# Editing an antibody against a bacterial Mut7-C domain-containing protein

An arginine on a helix marked this site on a bacterial ubiquitin Mut7-C domain-containing protein. Nearby lay strands bearing histidine and phenylalanine, and a glycine-rich tail. The binder was an antibody Fv. All structures and outcomes here were computed by prediction, not measured, and may not reflect real binding.

Target: MRVQVRLHASLRKYLPPDALDDTVVVELKPGATVADAIAALRIPPNHAKIAVVDGKQSDLEAPLEEGQQLSLFPPLAGGC

Starting design: VH: EVQLVESGGGLVQPGGSLRLSCAASGFTISDDYMHWVRQAPGKGLEWVASIDNLKGKTYYADSVKGRFTISADTSKNTAYLQMNSLRAEDTAVYYCARGEDPDILSYWGQGTLVTVSS VL: DIQMTQSPSSLSASVGDRVTITCRASQSSNLLVAWYQQKPGKAPKLLIYSNSIPYSGVPSRFSGSRSGTDFTLTISSLQPEDFATYYCQQSQNNLVTFGQGTKVEIK

Structure prediction before any mutation:
């Protein structure tokens, strides 16, 4: 399945160099979770703490579905 | 601690120019958006300009396009707003703000007053 | 361009009241809306981002929600320090728009 992932703030450093609109499409196995998408992008687990799926906050263990839009944020307290 | 300190405001005649500075400390601006937002006396917030320091892209409100230029010097950790062809309606307190992205203006400076008057 | 229409422009309330402020977007889209508090002579402070996520250190009485094109800030039990002006904000296509503001005053 394919999920569009937008990386926010300092997470943008994990984007491929040719990514458009801070977004990359991630190919995942059916039933994969938000955490699996984070791992597929080679983002360390403690760097991506907040997930928003289709405009609604989501758990990192929540399953993803084909064609969903995922936004990932680092911890936003205290800056970088 | 994160701090943003604006400077460069003052009194200027219509048609004049000013350059505002926003010195950042407690974070590195090179991966962040920096924004200028203004507030005329007794009025609401009006966005002016943004810079995406990661991609080097700039964005402007229609009211300032062609007159204002946002820039950044990452070696000095400072953002700038060059304001040309100033008009009376540009009179406002100018805030700089740090945004982790354009949807989140997480830290604001205390502002610098620009007065455009004969 | 998306317009954000904020209502009411002002309201009077007592300590302990539930206060609701609404921003309506001119178009349906996947907006991520933020809410700011501003006290006189001070810079705005971020309260809520991405529609409903409280910023660090924000009291639990502040909450945000979305229903269609309506975005709502709720203060569940108004405190004396909450008398301020509140703004919503969105940024479709990196073009930032603030609502006109809602002044919350003591009754």

Numbering runs sequentially along each chain. Binder residues are marked VH or VL; unmarked residues belong to the target. Each variant was built on the baseline, the best design so far.

## VH: L to K at position 54, I to S at position 104

VH L54 in CDR-H2 packed against R12, and VH I104 in CDR-H3 against F73. Versus the baseline, the variant was predicted to bind more weakly. Its placement was uncertain. Charge repulsion near R12 or lost hydrophobic packing could have been responsible.

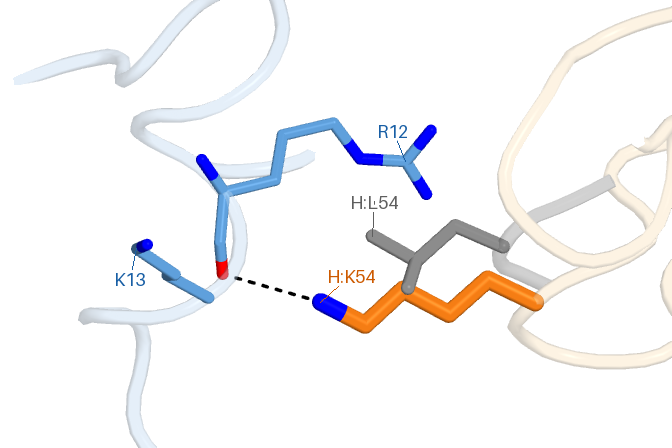
VH L to K at position 54 beside R12 and K13, with the old side chain gray, the new orange and the target blue. Dashes in these pictures mark polar contacts in a single prediction; the text counts only contacts that most of the models share.

## VL: Y to F at position 49

VL Y49, a framework residue, rested on L76. Set against the baseline, the variant was an equivalent predicted binder and was not kept. Phenylalanine preserved the packing, suggesting the hydroxyl was dispensable.

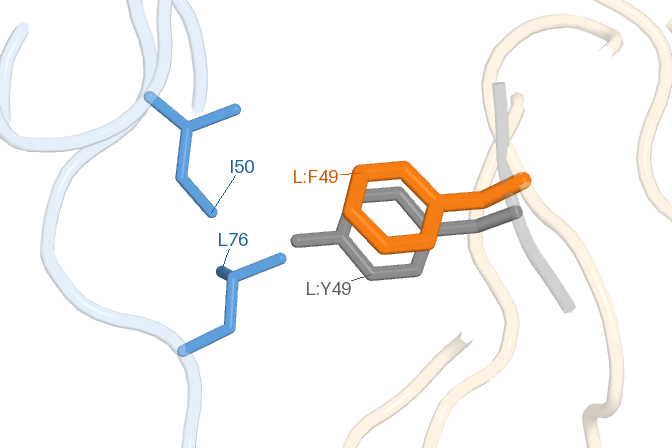
VL Y to F at position 49, with I50 and L76.

## VH: L to Y at position 54

VH L54 lay against R12. Introduced into this binder, tyrosine improved predicted binding, and the variant became the baseline. The contact remained, plausibly strengthened because an aromatic ring suits arginine's flat, positive end.

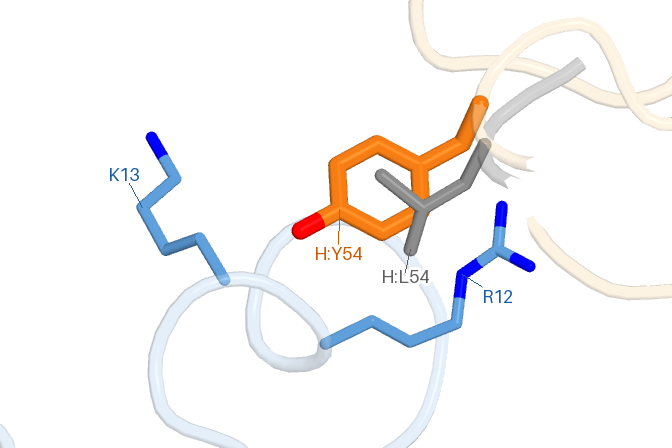
VH L to Y at position 54, with R12 and K13.

## VH: I to E at position 104; VL: Y to F at position 49, N to S at position 51

VH I104 touched F73, VL Y49 touched L76, and VL N51 hydrogen-bonded to the G55 backbone. This variant was expected to bind far more weakly. No reliable pose emerged. Since VL F49 had been tolerated earlier, suspicion fell on the charge facing F73 or the shortened hydrogen-bonding side chain.

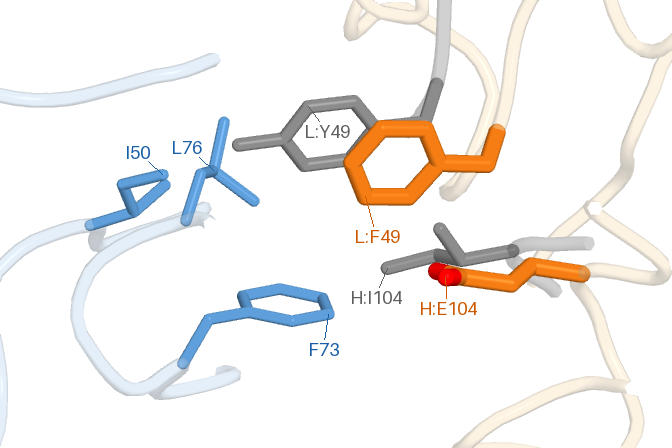
VL Y to F at position 49 and VH I to E at position 104, with I50, F73 and L76.

## VL: Y to D at position 55

VL Y55 in CDR-L2 hydrogen-bonded to the A77 backbone and packed on G78. The variant was a weaker predicted binder than the baseline. It could not be placed confidently; losing those tail contacts may have mattered in this background.

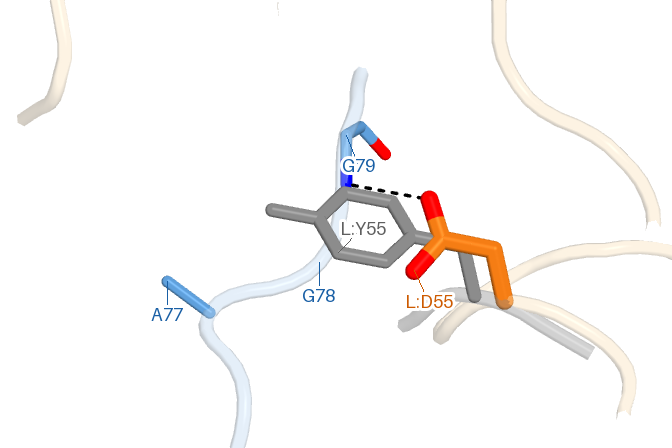
VL Y to D at position 55, with A77, G78 and G79.

## VH: Y to H at position 33; VL: S to N at position 52, I to L at position 53

VH Y33 packed against and hydrogen-bonded to R12. VL S52 grazed Q57, and VL I53 packed on it. Together, the edits set predicted binding back. With the pose unresolved, no single cause stood out.

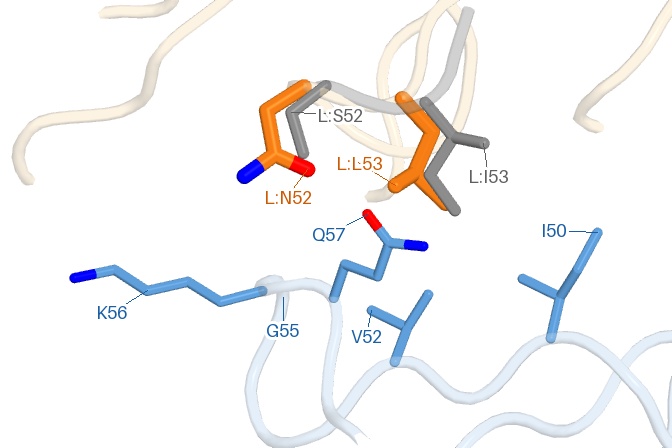
VL I to L at position 53 and S to N at position 52, near G55, K56 and Q57.

## VH: Y to R at position 54, L to I at position 105; VL: Y to L at position 55

VH Y54 packed on R12, VL Y55 held the tail, and VH L105 had no steady contact. Modelled binding was weaker than the baseline's. VH R54 still packed on R12 but brought like charges together, a likely penalty. VL L55 only brushed L76, and VH I105 stayed unengaged.

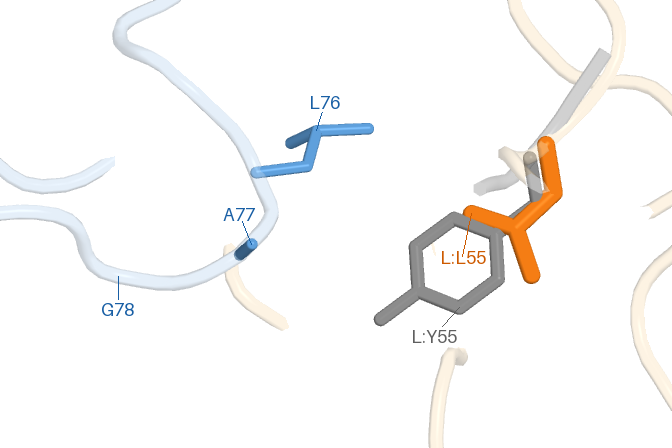
VL Y to L at position 55, with L76, A77 and G78.

## VH: D to I at position 101

VH D101 in CDR-H3 packed against and hydrogen-bonded to H8. The variant was a far weaker predicted binder, with no dependable pose. Isoleucine's side chain cannot hydrogen-bond, so this lone edit suggested that H8 needed a polar partner.

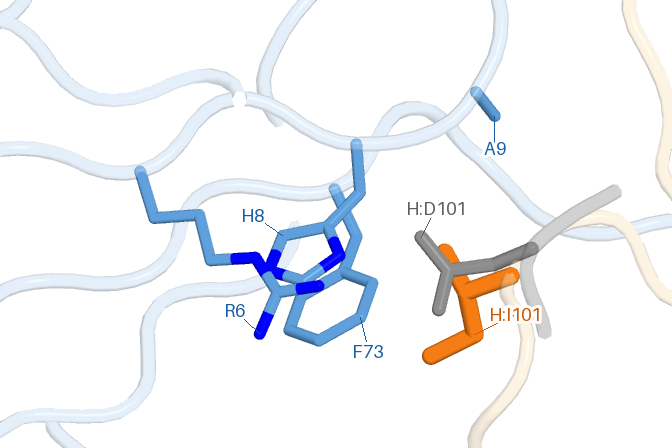
VH D to I at position 101, with R6, H8, A9 and F73.

## VH: D to G at position 31

VH D31 in CDR-H1 barely reached R12 in this baseline. Glycine was neutral for predicted binding and was not kept. Its backbone hydrogen-bonded to R12, while VL Y55 lost its packing on G78. The acidic side chain seemed unnecessary.

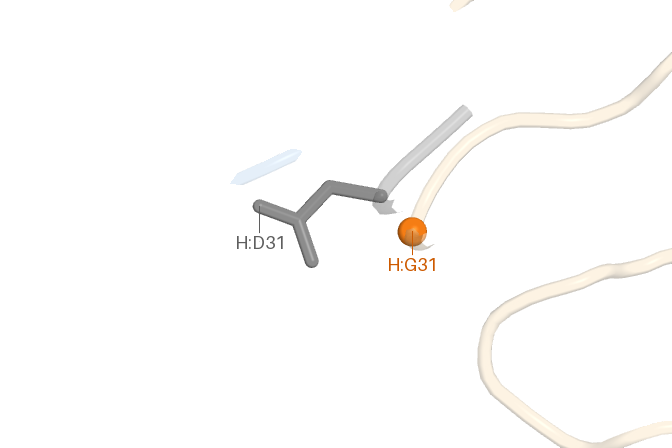
VH D to G at position 31, with no target residue near enough to draw.

## VH: D to P at position 31, Y to F at position 33

VH D31 skimmed R12, while VH Y33 packed against and hydrogen-bonded to it. The variant was expected to bind about as well as the baseline, which stayed. VH F33 retained only the packing, and the VH P31 backbone bonded to R12, perhaps compensating.

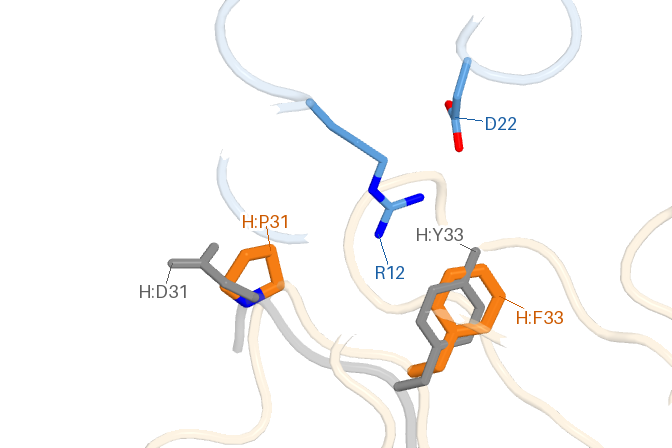
VH Y to F at position 33 and D to P at position 31, with R12 and D22.

## VH: D to L at positions 52 and 103; VL: S to N at position 50

VH D52 and VH D103 formed salt bridges with R12 and R6, respectively. VL S50 lightly touched V52, G55 and F73. The variant was a much weaker predicted binder and lacked a credible pose. Depriving the arginines of their acidic partners was the likeliest cause, though no edit was isolated.

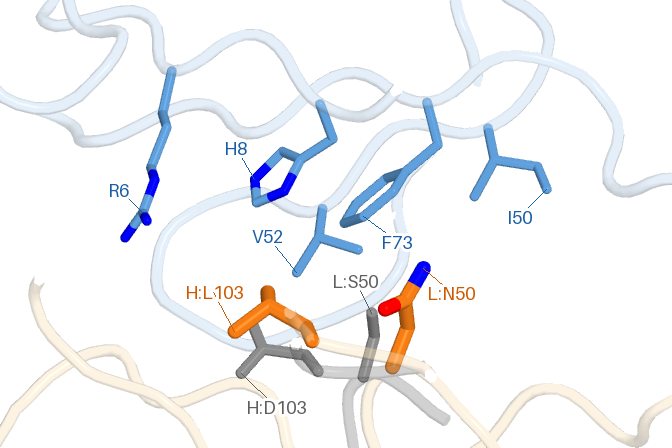
VL S to N at position 50 and VH D to L at position 103, near R6, V52 and F73.

## VH: K to I at position 55; VL: N to T at position 51

VH K55 formed a salt bridge with D22, and VL N51 bonded to the G55 backbone. The pair was a large setback for predicted binding. Placement was unreliable, and losing either polar contact could have explained it.

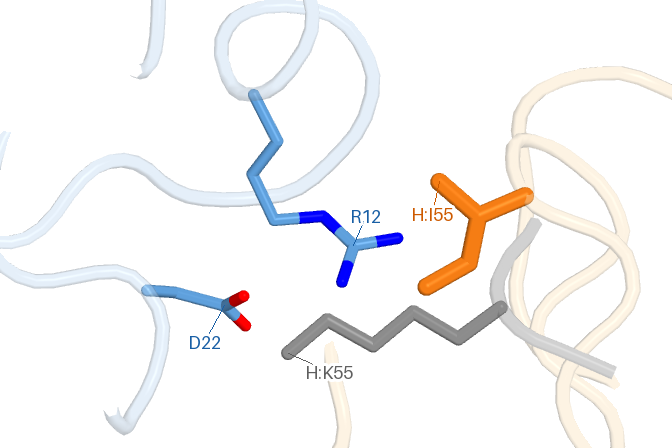
VH K to I at position 55, with R12 and D22.

## VH: Y to S at position 54; VL: L to Y at position 32, Y to V at position 49

VH Y54 lay on R12 and VL Y49 on L76, while VL L32 skirted H8, V52, G55, S71 and F73. Predicted binding fell far below the baseline's, and no convincing pose appeared. Smaller side chains may have sacrificed packing, or VL Y32 may have crowded the strands.

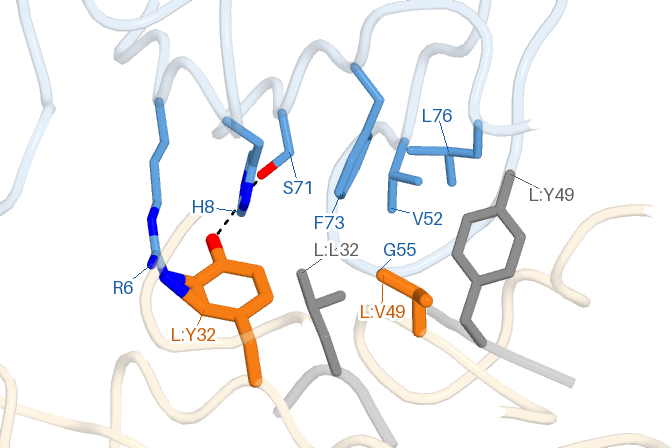
VL L to Y at position 32 and Y to V at position 49, near H8, F73 and L76.

## VH: Y to L at position 107; VL: S to Y at position 50, S to N at position 56

VH Y107 brushed A77 through G79, VL S56 brushed G78, and VL S50 sat near V52, G55 and F73. The variant was a weaker predicted binder. Its pose was doubtful; tyrosine might have been too bulky beside F73.

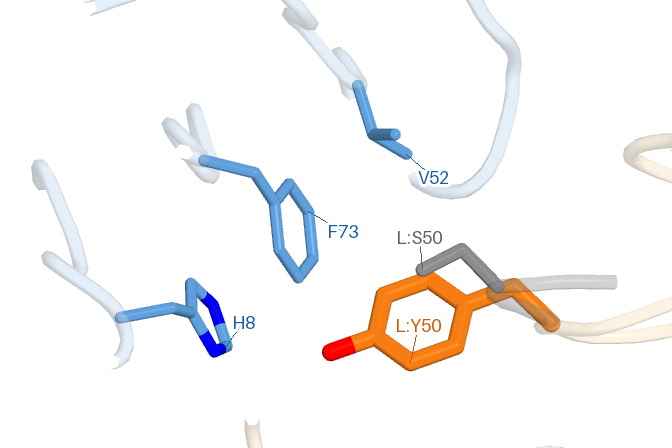
VL S to Y at position 50, with H8, V52 and F73.

## VL: Y to M at position 49, Y to T at position 55

VL Y49 packed on L76, and VL Y55 contacted A77 and G78. The edits were neutral for predicted binding and were dropped. VL M49 maintained the packing, VL T55 grazed G79, and VH Y33 stopped packing on R12. Apparently neither replaced ring was indispensable.

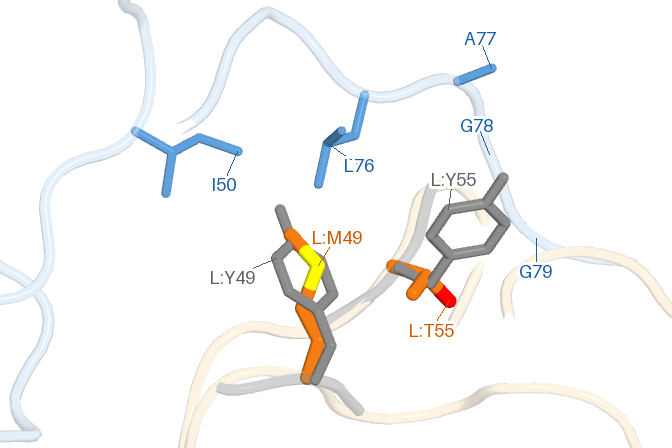
VL Y to T at position 55 and Y to M at position 49, near L76 through G79.

## VH: Y to S at position 33, Y to F at position 107; VL: Y to D at position 55

VH Y33 engaged R12, VH Y107 skimmed the tail, and VL Y55 held A77 and G78. The variant was predicted to bind far more tightly and became the baseline.

VH F107 packed on G79, VL D55 brushed G78, and VH S33 had no steady contact. VH Y54 gained hydrogen bonds to the R12 and K13 backbones, although VH K55 approached the like-charged R12. The interface may have resettled. Since VL D55 alone had hurt, its effect apparently depended on the accompanying edits.

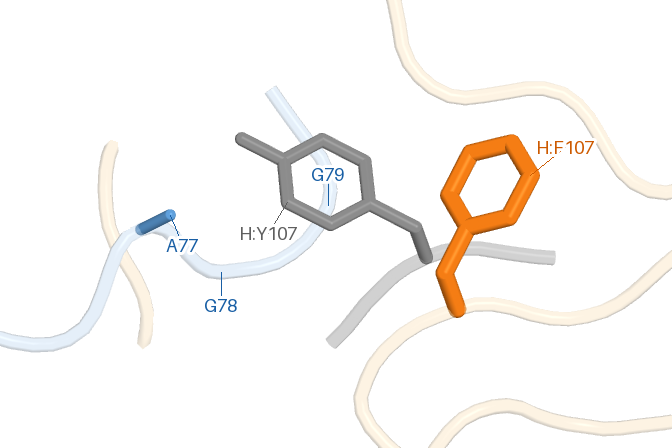
VH Y to F at position 107, with A77, G78 and G79.

## VH: P to H at position 102; VL: N to R at position 93

VH P102 packed on R12; VL N93 in CDR-L3 had no steady contact. The variant was a stronger predicted binder and became the baseline.

VH H102 made no lasting contact, and VL R93 just reached D21. VL D55 gained a hydrogen bond to the G79 backbone, while VH Y54 lost its bond to the R12 backbone and VH D101 its packing on A9. Attraction to D21 may have helped, but these contacts did not clearly explain the gain.

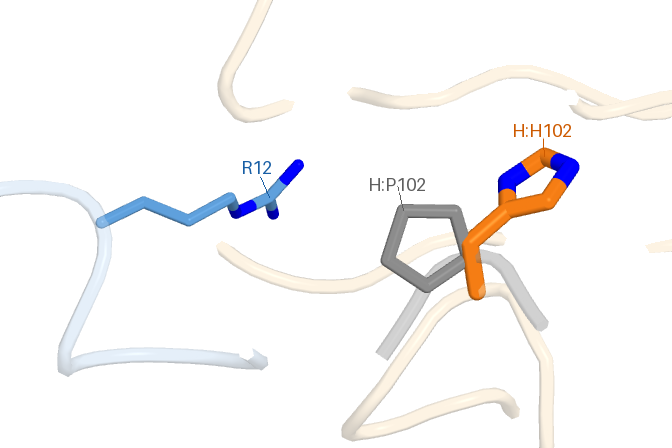
VH P to H at position 102, with R12.

## VH: Y to P at position 54, D to N at position 103

VH Y54 packed on R12 and bonded to the K13 backbone; VH D103 paired with R6. The edits were a large setback for predicted binding, leaving no trustworthy pose. Losing the aromatic ring, the salt bridge or both probably contributed.

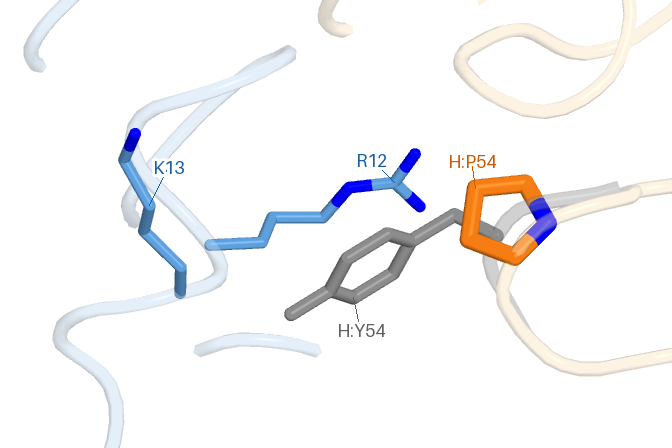
VH Y to P at position 54, overlaid on the baseline's pose, with R12 and K13.

## The final design and what the target wanted

The best design carried VH S33, VH Y54, VH H102, VH F107, VL D55 and VL R93. Its interface was confidently modelled, and its predicted binding far exceeded the start's.

Final design: VH: EVQLVESGGGLVQPGGSLRLSCAASGFTISDDSMHWVRQAPGKGLEWVASIDNYKGKTYYADSVKGRFTISADTSKNTAYLQMNSLRAEDTAVYYCARGEDHDILSFWGQGTLVTVSS VL: DIQMTQSPSSLSASVGDRVTITCRASQSSNLLVAWYQQKPGKAPKLLIYSNSIPDSGVPSRFSGSRSGTDFTLTISSLQPEDFATYYCQQSQRNLVTFGQGTKVEIK

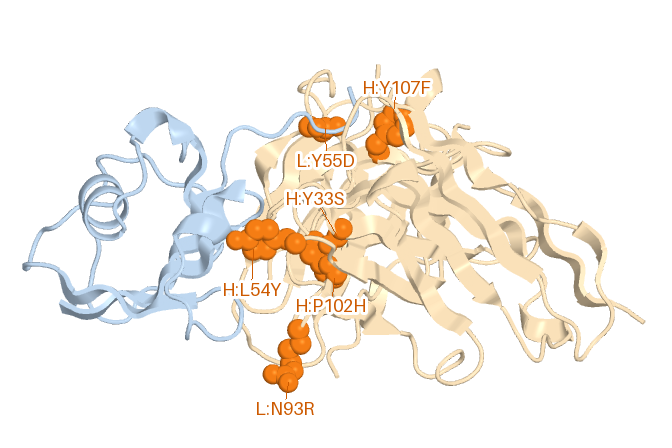
The final complex, with the target pale blue, the binder pale orange and the changed side chains as orange spheres.

The predictions favored tyrosine at VH 54 against R12 and aspartate at VH 101 against H8, the preferences best supported by single edits. Combined edits suggested keeping VH D52 for R12, VH D103 for R6, VH K55 for D22 and VL N51 for the G55 backbone.

F73 appeared to want a hydrophobic partner at VH 104, and L76 accepted tyrosine, phenylalanine or methionine at VL 49. VH E100, VH F107 and VL D55 held the tail, though that aspartate succeeded only in combination.

The predictions argued against removing salt bridges, making VH 101 hydrophobic, making VH 104 polar, or putting a small or positive side chain at VH 54.